# Substitutions in a minibinder against a thioredoxin domain-containing protein

The target was a thioredoxin domain-containing protein.

Target sequence: MNNILPEIKTEVLKSKLEGSDTFLLYVGRPTCIQCQEIEPTLRKILKSVEIKASYYRTDIARNEDEKSLEEVAKKLDLTVVPSLLIISKGVLVDRLDGVYTEKAISEFLENNKTIFEEDA

Starting binder sequence: MSAFERELERMYREGVLDVEALAKAANEMSPEELRALLRVVERILERLYRYEAEVRRERGEKLSFAEAVYLGEYEYFREFLLRKIREKQ

Folding the sequences together gives this model.
């Protein structure tokens, strides 16, 4: 039901990295314990803020085209899951890698809030 | 060796990391069972760190993303087990 964190495949992500959108990218997978602990909290926070977000599932990406996954990982310097990346106009603006708390997620998004504003 | 220890070793041998069931079961494990799992995780990490050093030394490279994520999952599970052990002390 809830599409607050819609899944995105590698080719669509590559296209968005060449575009002009501003979005939050959550990199993870359902079988990762740390991801399982973080995802409900992330979804809860996203319901209370107006941030466009996408979920890059590394398990699906690997199974479909591991070479393309590694290319994206190199471009974005992905080294761990879960990871939160803020991308604006094809540029990585900020990131939060590895283990993080609800407070860390909230502070991360607050620190980057102005990037997501449409009519500054 | 407990069933949980054998399952973790199987996951490592097959390169299939799904510790969700083990993490859920940990709430009901004794400190002794948790420490036994911790020893298995630490042995796995030792093997993974040796592999990482080998890749760096022999190829001048970092682990691939898939390999780095795999290593990180065991690091997280080690910390998870340590937290559970402290909670039951």
């Amino acid at each position: 039901m809830n599409n607050i964190l819609p899944e995105i495949k590698t080719e669509v992500l590559k296209s968005k990295l060449e575009g002009s959108d501003t979005f939050l990218l959550y990199v993870g997978r359902p079988t990762c314990i740390q991801c399982q602990e973080i995802e409900p909290t992330l979804r809860k926070i996203l319901k209370s803020v107006e941030i466009k977000a996408s979920y890059y599932r590394t398990d699906i990406a690997r199974n479909e085209d591991e070479k393309s996954l590694e290319e994206v990982a190199k471009k974005l310097d992905l080294t761990v899951v879960p990871s939160l990346l803020i991308i604006s106009k094809g540029v990585l603006v900020d990131r939060l890698d590895g283990v993080y708390t609800e407070k860390a997620i909230s502070e991360f998004l607050e620190n980057n809030k102005t990037i997501f504003e449409e009519d500054a | 060796m407990s069933a949980f220890e054998r399952e973790l070793e199987r996951m490592y041998r097959e390169g299939v990391l799904d510790v969700e069931a083990l993490a859920k079961a940990a709430n009901e494990m004794s400190p002794e069972e948790l420490r036994a799992l911790l020893r298995v995780v630490e042995r796995i990490l030792e093997r993974l760190y040796r592999y990482e050093a080998e890749v760096r030394r022999e190829r001048g490279e970092k682990l691939s993303f898939a390999e780095a994520v795999y290593l990180g999952e065991y690091e997280y599970f080690r910390e998870f087990l340590l937290r559970k052990i402290r909670e039951k002390q």

Every structure and binding outcome described here was predicted by computation, and none was measured.

## Candidate 1: F65→Y

Taken on its own, F65→Y was predicted to disfavor binding relative to the starting design. In binder helix 4, F65 had rested against target T58, L69, A73, L78, T79 and V81, with a backbone hydrogen bond to E70. The tyrosine variant could not be placed reliably, so its contacts were unknown. Its added hydroxyl may have been poorly suited to this largely nonpolar pocket.

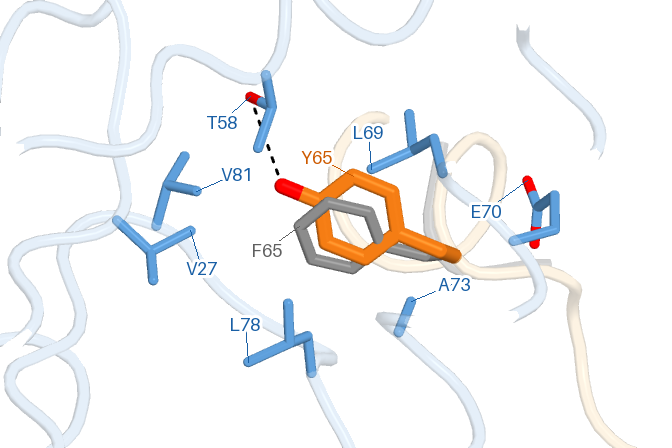
F65→Y, with the old side chain in gray, the new one in orange, and target residues including T58, L78 and V81 in blue. Each close-up shows one of several predicted models, with close polar atoms joined by dashes; only those that persist from model to model count as bonds in the text.

## Candidate 2: Y76→P

Y76→P weakened predicted binding to the target. Y76, further along binder helix 4, had contacted target I33, Q34, E37 and V99 and hydrogen-bonded to E37. No dependable binding arrangement emerged with proline, which removed the aromatic ring and may also have distorted the helix.

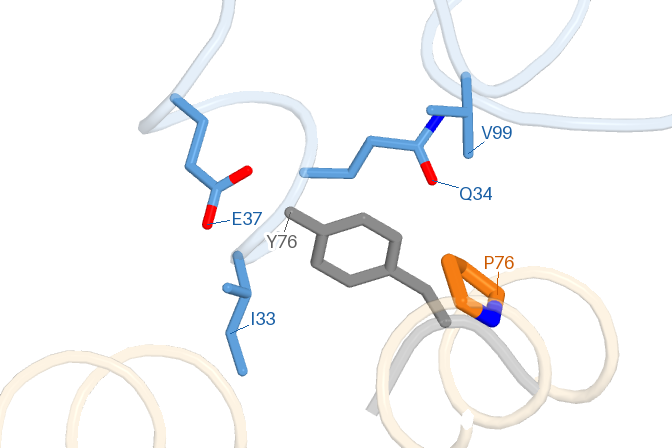
Y76→P, with the variant laid onto the earlier pose, beside target I33, Q34, E37 and V99.

## Candidate 3: Y76→K

With Y76→K, modelled binding was probably looser than that of the current lead, still the starting design. Lysine could in principle have paired with target E37, but the complex was too uncertain to assign contacts. Both results at binder position 76 were consistent with a useful role for the tyrosine ring.

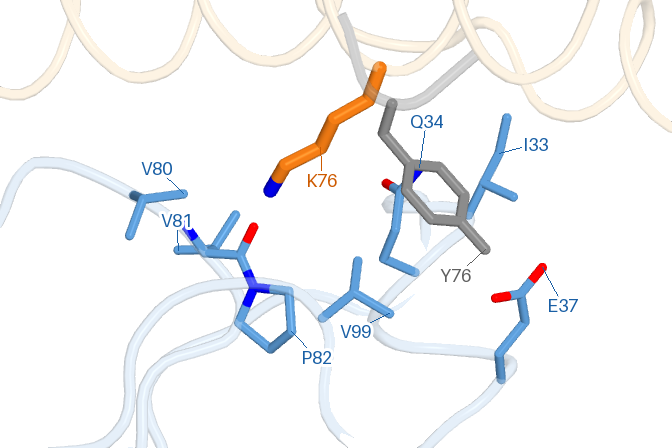
Y76→K, with target residues including I33, Q34, E37 and V99.

## Candidate 4: F65→W

For F65→W, predicted binding deteriorated versus the current lead. As with tyrosine, the binder had no well-defined placement. Both replacements were larger than phenylalanine and added a polar group, suggesting that the pocket around target L78 and V81 had little tolerance for extra bulk or polarity.

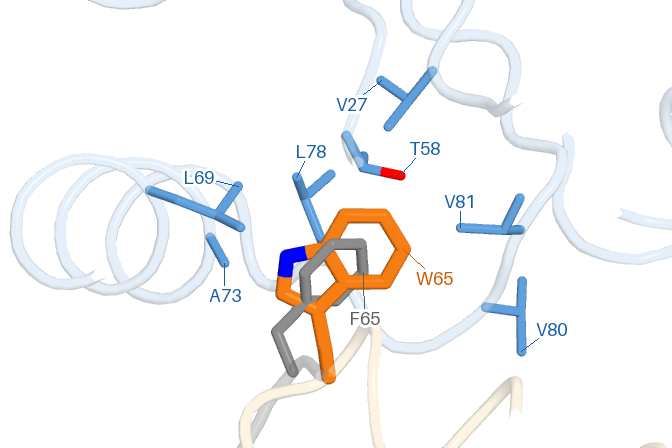
F65→W, with target residues including T58, A73, L78 and V81.

## Candidate 5: A66→V

By itself, A66→V appeared to favor binding strongly in the prediction, and this candidate became the current lead. A66, in binder helix 4, had offered only a backbone hydrogen bond to target E70, whereas valine lay against target R62, E66, L69 and E70.

The binder also shifted. Its G15 and L17 gained backbone hydrogen bonds to target R62 and N63, respectively, and its V19 met target T31. Hydrogen bonds from binder E20 to target Q36 and from the binder F65 backbone to target E70 were lost, as was the contact of binder A23 with target I33. The benefit may have come from this repositioning as much as from the added nonpolar surface.

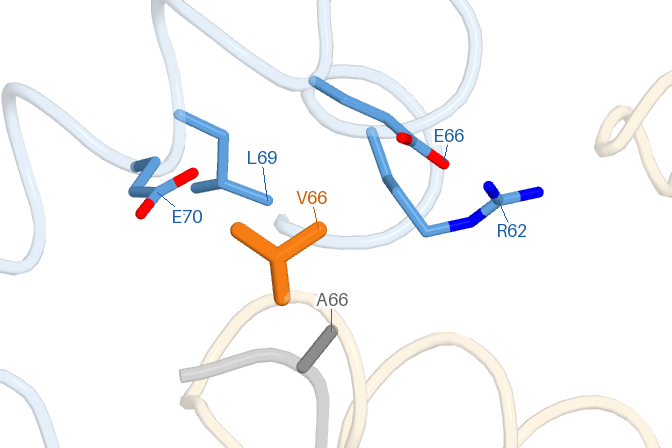
A66→V, with target R62, E66, L69 and E70.

## Candidate 6: V66→R

V66→R greatly weakened predicted binding. Arginine formed a salt bridge with target E66 and a backbone hydrogen bond to E70, but gave up valine's packing against target L69 and brought a positive charge close to target R62. The binder moved, and its G15, L17 and V19 lost their recently acquired contacts. Repulsion and displacement plausibly outweighed the new ion pair.

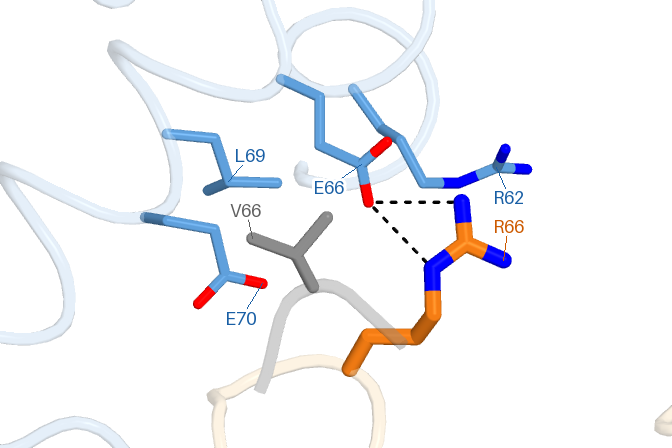
V66→R, with target R62, E66, L69 and E70.

## Candidate 7: E73→N

With E73→N, the complex was expected to be much looser than that of the current lead. E73, in binder helix 4, had formed a salt bridge with target R29 and a hydrogen bond to T31, despite lying near the target's acidic D59. The shorter, neutral asparagine only grazed R29, and the binder shifted, losing its backbone hydrogen bonds to target R62 and N63. Charge, reach or both seemed to matter here.

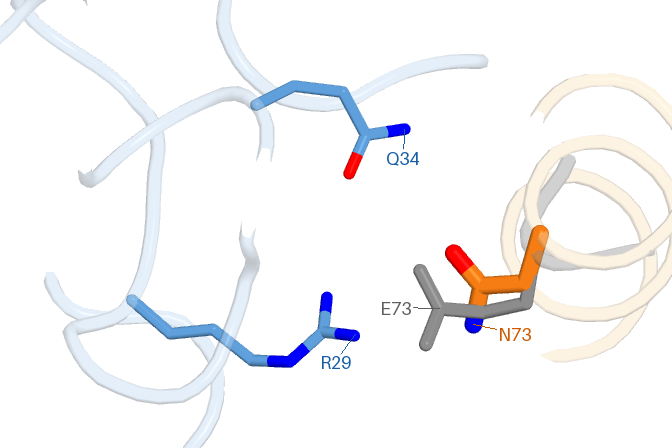
E73→N, with the old binder laid onto the new pose, beside target R29 and Q34.

## Candidate 8: E20→Y

For E20→Y, computed binding held roughly steady, and the current lead was retained. E20, in binder helix 2, had formed a salt bridge with target R57. Tyrosine instead leaned against target I33 and Q36 in an altered pose, and the backbone hydrogen bond of binder L17 moved from target N63 to T31. The gains and losses apparently balanced.

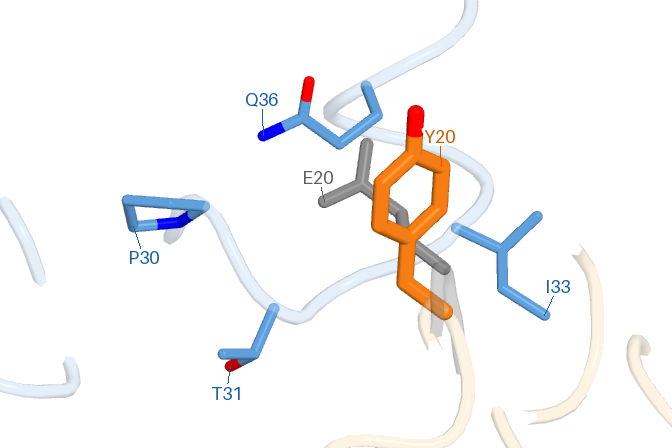
E20→Y, with the old binder laid onto the new pose, beside target P30, T31, I33 and Q36.

## Candidate 9: E20→D

In isolation, E20→D was predicted to disfavor binding. Aspartate kept the negative charge but, being one methylene shorter, scarcely reached target R57. Binder Y76 also lost its contacts with target I33 and Q36. Unlike tyrosine, aspartate seemed to give up the salt bridge without compensation.

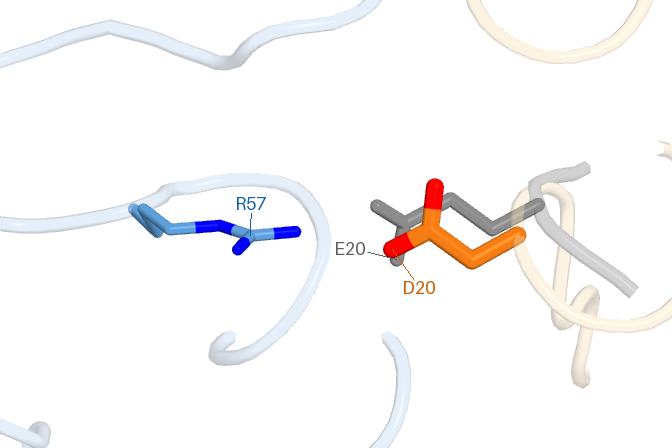
E20→D, with target R57.

## Candidate 10: V69→D

V69→D strengthened predicted binding and was carried forward. V69, in binder helix 4, had rested against target T58 and R62. Aspartate formed salt bridges with target R29 and R62 and a hydrogen bond to T58. Meanwhile, binder E73 switched its salt bridge from target R29 to R62, and binder Y76 reached target C32. A compact carboxylate evidently suited a site flanked by arginines, although binder G15 lost its hydrogen bond to target R62.

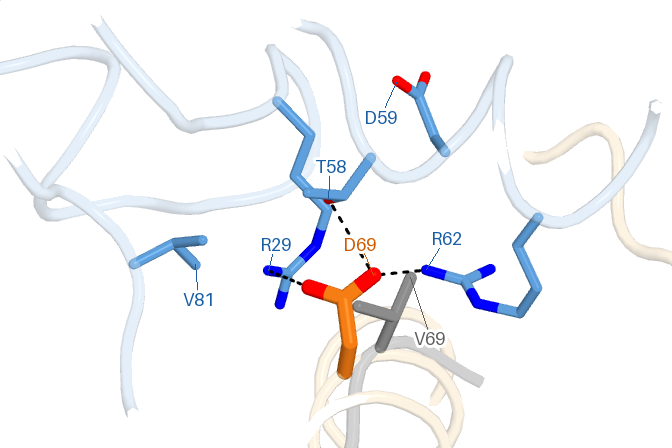
V69→D, with target R29, T58, D59, R62 and V81.

## Candidate 11: Y70→K

With Y70→K, modelled binding was probably indistinguishable from that of the current lead, and tyrosine was kept. Both side chains at this position in binder helix 4 touched target R62, and lysine added a salt bridge with target E66. Binder D69, however, lost some packing against target R29 and R62, which may have offset the gain.

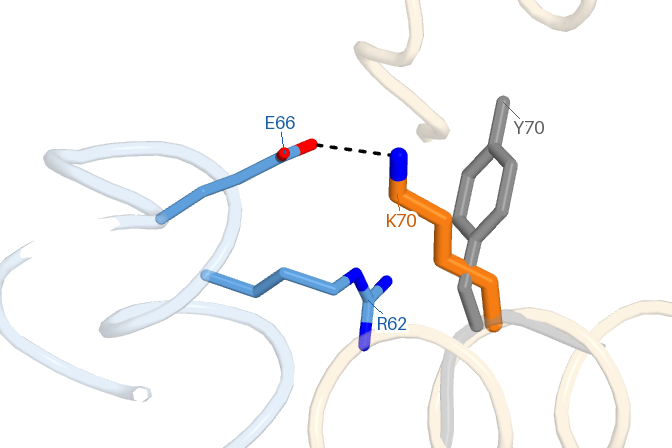
Y70→K, with target R62 and E66.

## Candidate 12: F65→T

For F65→T, predicted binding deteriorated sharply. In the current lead, the ring had contacted target T58, A73 and the loop from L78 to V81. Threonine retained only the A73 packing and hydrogen-bonded to the L78 backbone. New hydrogen bonds from binder S64 and V66 to target E70 apparently could not make up for an underfilled pocket.

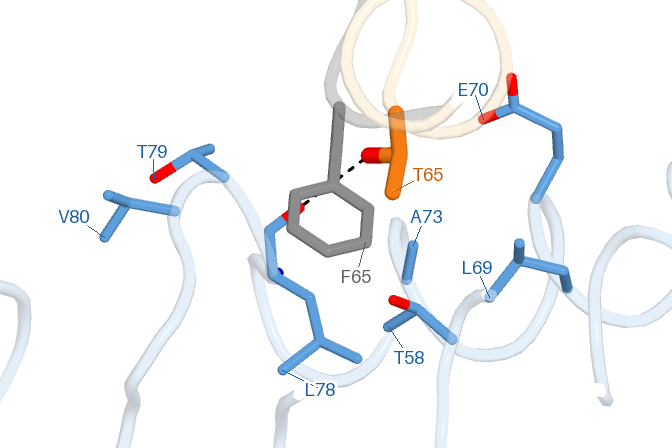
F65→T, with target residues including T58, A73, L78 and V80.

## Candidate 13: E73→L

Taken alone, E73→L appeared to disfavor binding strongly in the model. Leucine still lay against target R29, but could supply neither glutamate's hydrogen bond to target T31 nor its salt bridge with R62. Together with the asparagine result, this suggested that these polar contacts were worth more than relief from the nearby charge of target D59.

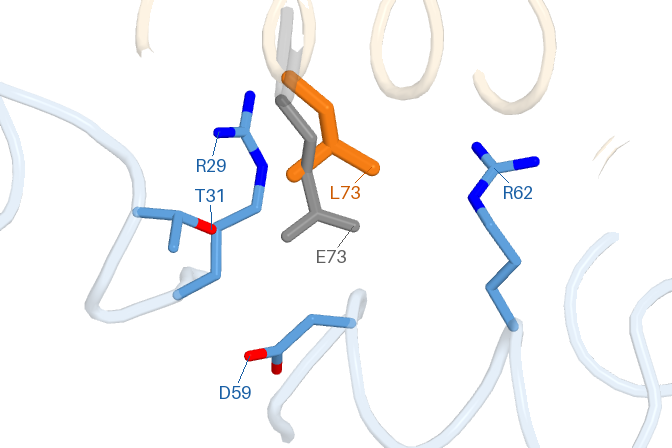
E73→L, with target R29, T31, D59 and R62.

## Candidate 14: L17→G

L17→G strengthened computed binding and was incorporated into the current lead. L17, in a binder loop, had made a backbone hydrogen bond to target N63, whereas glycine made no persistent contact. Binder D69 and E73 also lost some packing against target R29. The contacts did not explain the improvement, although glycine may have eased strain in the loop.

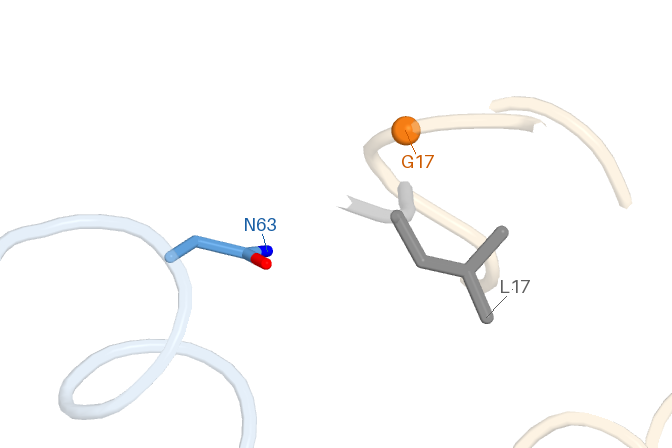
L17→G, with target N63.

## Candidate 15: V66→A

With the reversion V66→A, predicted binding was about the same as that of the current lead, and valine was retained. Alanine no longer touched target R62, but still contacted target E66, L69 and E70 and made a backbone hydrogen bond to E70. Valine's large earlier advantage thus seemed to depend on context. With D69 and G17 present, the binder may no longer have needed the larger side chain to hold its position.

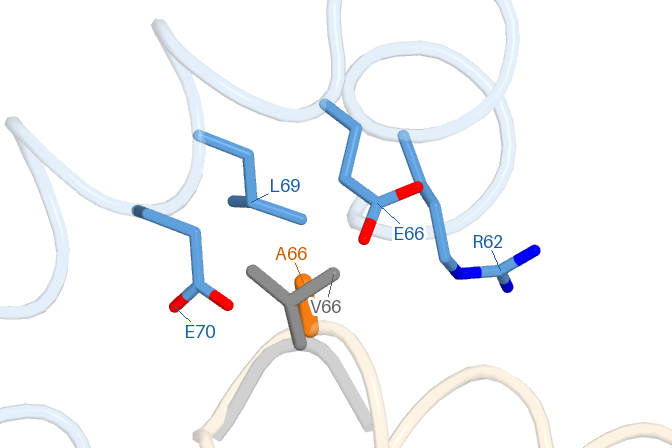
V66→A, with target R62, E66, L69 and E70.

## Candidate 16: D69→Y

For D69→Y, modelled binding fell far below that of the current lead. Tyrosine spread across target R29, T58, D59 and R62 and hydrogen-bonded to R62, but aspartate's salt bridges were gone, as was that between binder E20 and target R57. Broader contact seemed a poor replacement for complementary charge.

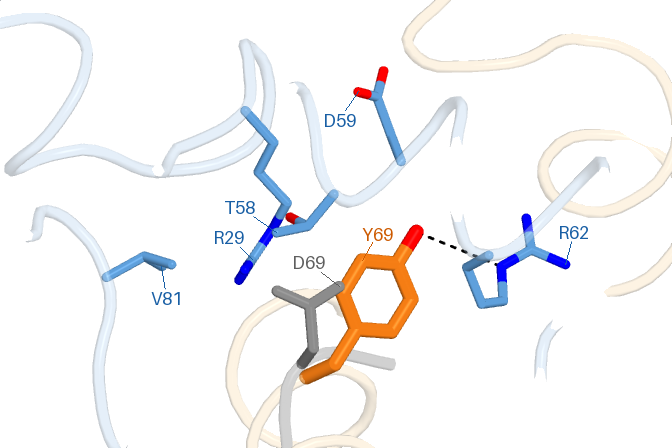
D69→Y, with target R29, T58, D59, R62 and V81.

## Candidate 17: K62→P

On its own, K62→P appeared binding-neutral in the prediction and was not adopted. Neither residue at this binder loop position engaged the target consistently, and the loop apparently tolerated proline's restricted backbone.

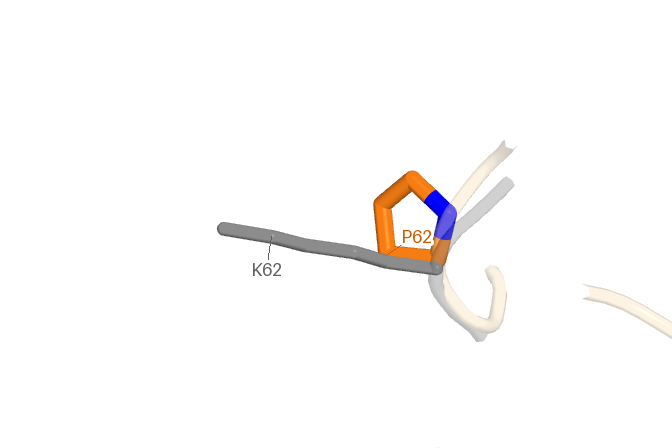
K62→P, with no target residue close enough to be drawn.

## Candidate 18: D18→H

D18→H weakened predicted binding, leaving the current lead in place. D18, in a binder loop, had only brushed target N63, and histidine found no lasting partner. The cost may have been indirect, since binder V19 lost its contact with target T31 and binder E20 lost its salt bridge with target R57.

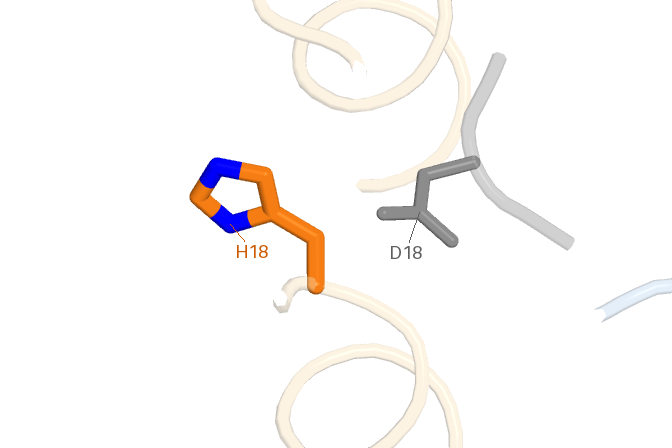
D18→H, with the old binder laid onto the new pose and no target residue near enough to be drawn.

## The final design

The best design overall carried L17→G, A66→V and V69→D. It was predicted to bind far better than the starting design, and its interface was modelled with confidence.

Final binder sequence: MSAFERELERMYREGVGDVEALAKAANEMSPEELRALLRVVERILERLYRYEAEVRRERGEKLSFVEADYLGEYEYFREFLLRKIREKQ

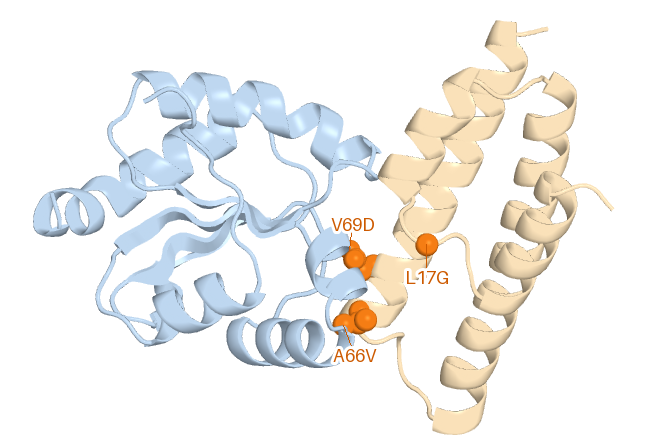
The whole final complex, with the target in pale blue, the binder in pale orange, and side chains that differ from the start as orange spheres.

## What the predictions favored for this target

Binder helix 4 carried most of the interface. The predictions favored phenylalanine at position 65, in the pocket formed by target T58, A73 and L78 to V81. They also favored acidic side chains further along the helix: aspartate at 69, paired with target R29 and R62, and glutamate at 73, reaching target T31 and R62. Binder position 66 suited a small nonpolar residue, either valine or, in the final background, alanine. Tyrosine was preferred at 76, where it lay against target T31, C32 and I33.

Outside this helix, the predictions favored glycine at binder position 17 and aspartate at 18. Position 20 accepted either glutamate, which reached target R57, or tyrosine, which found other contacts.

The predictions argued against enlarging, shrinking or adding polarity to binder F65, replacing the acids at 69 or 73 with neutral residues, and placing arginine at 66 beside target R62. They also disfavored proline or lysine at binder position 76, histidine at 18 and the shorter aspartate at 20.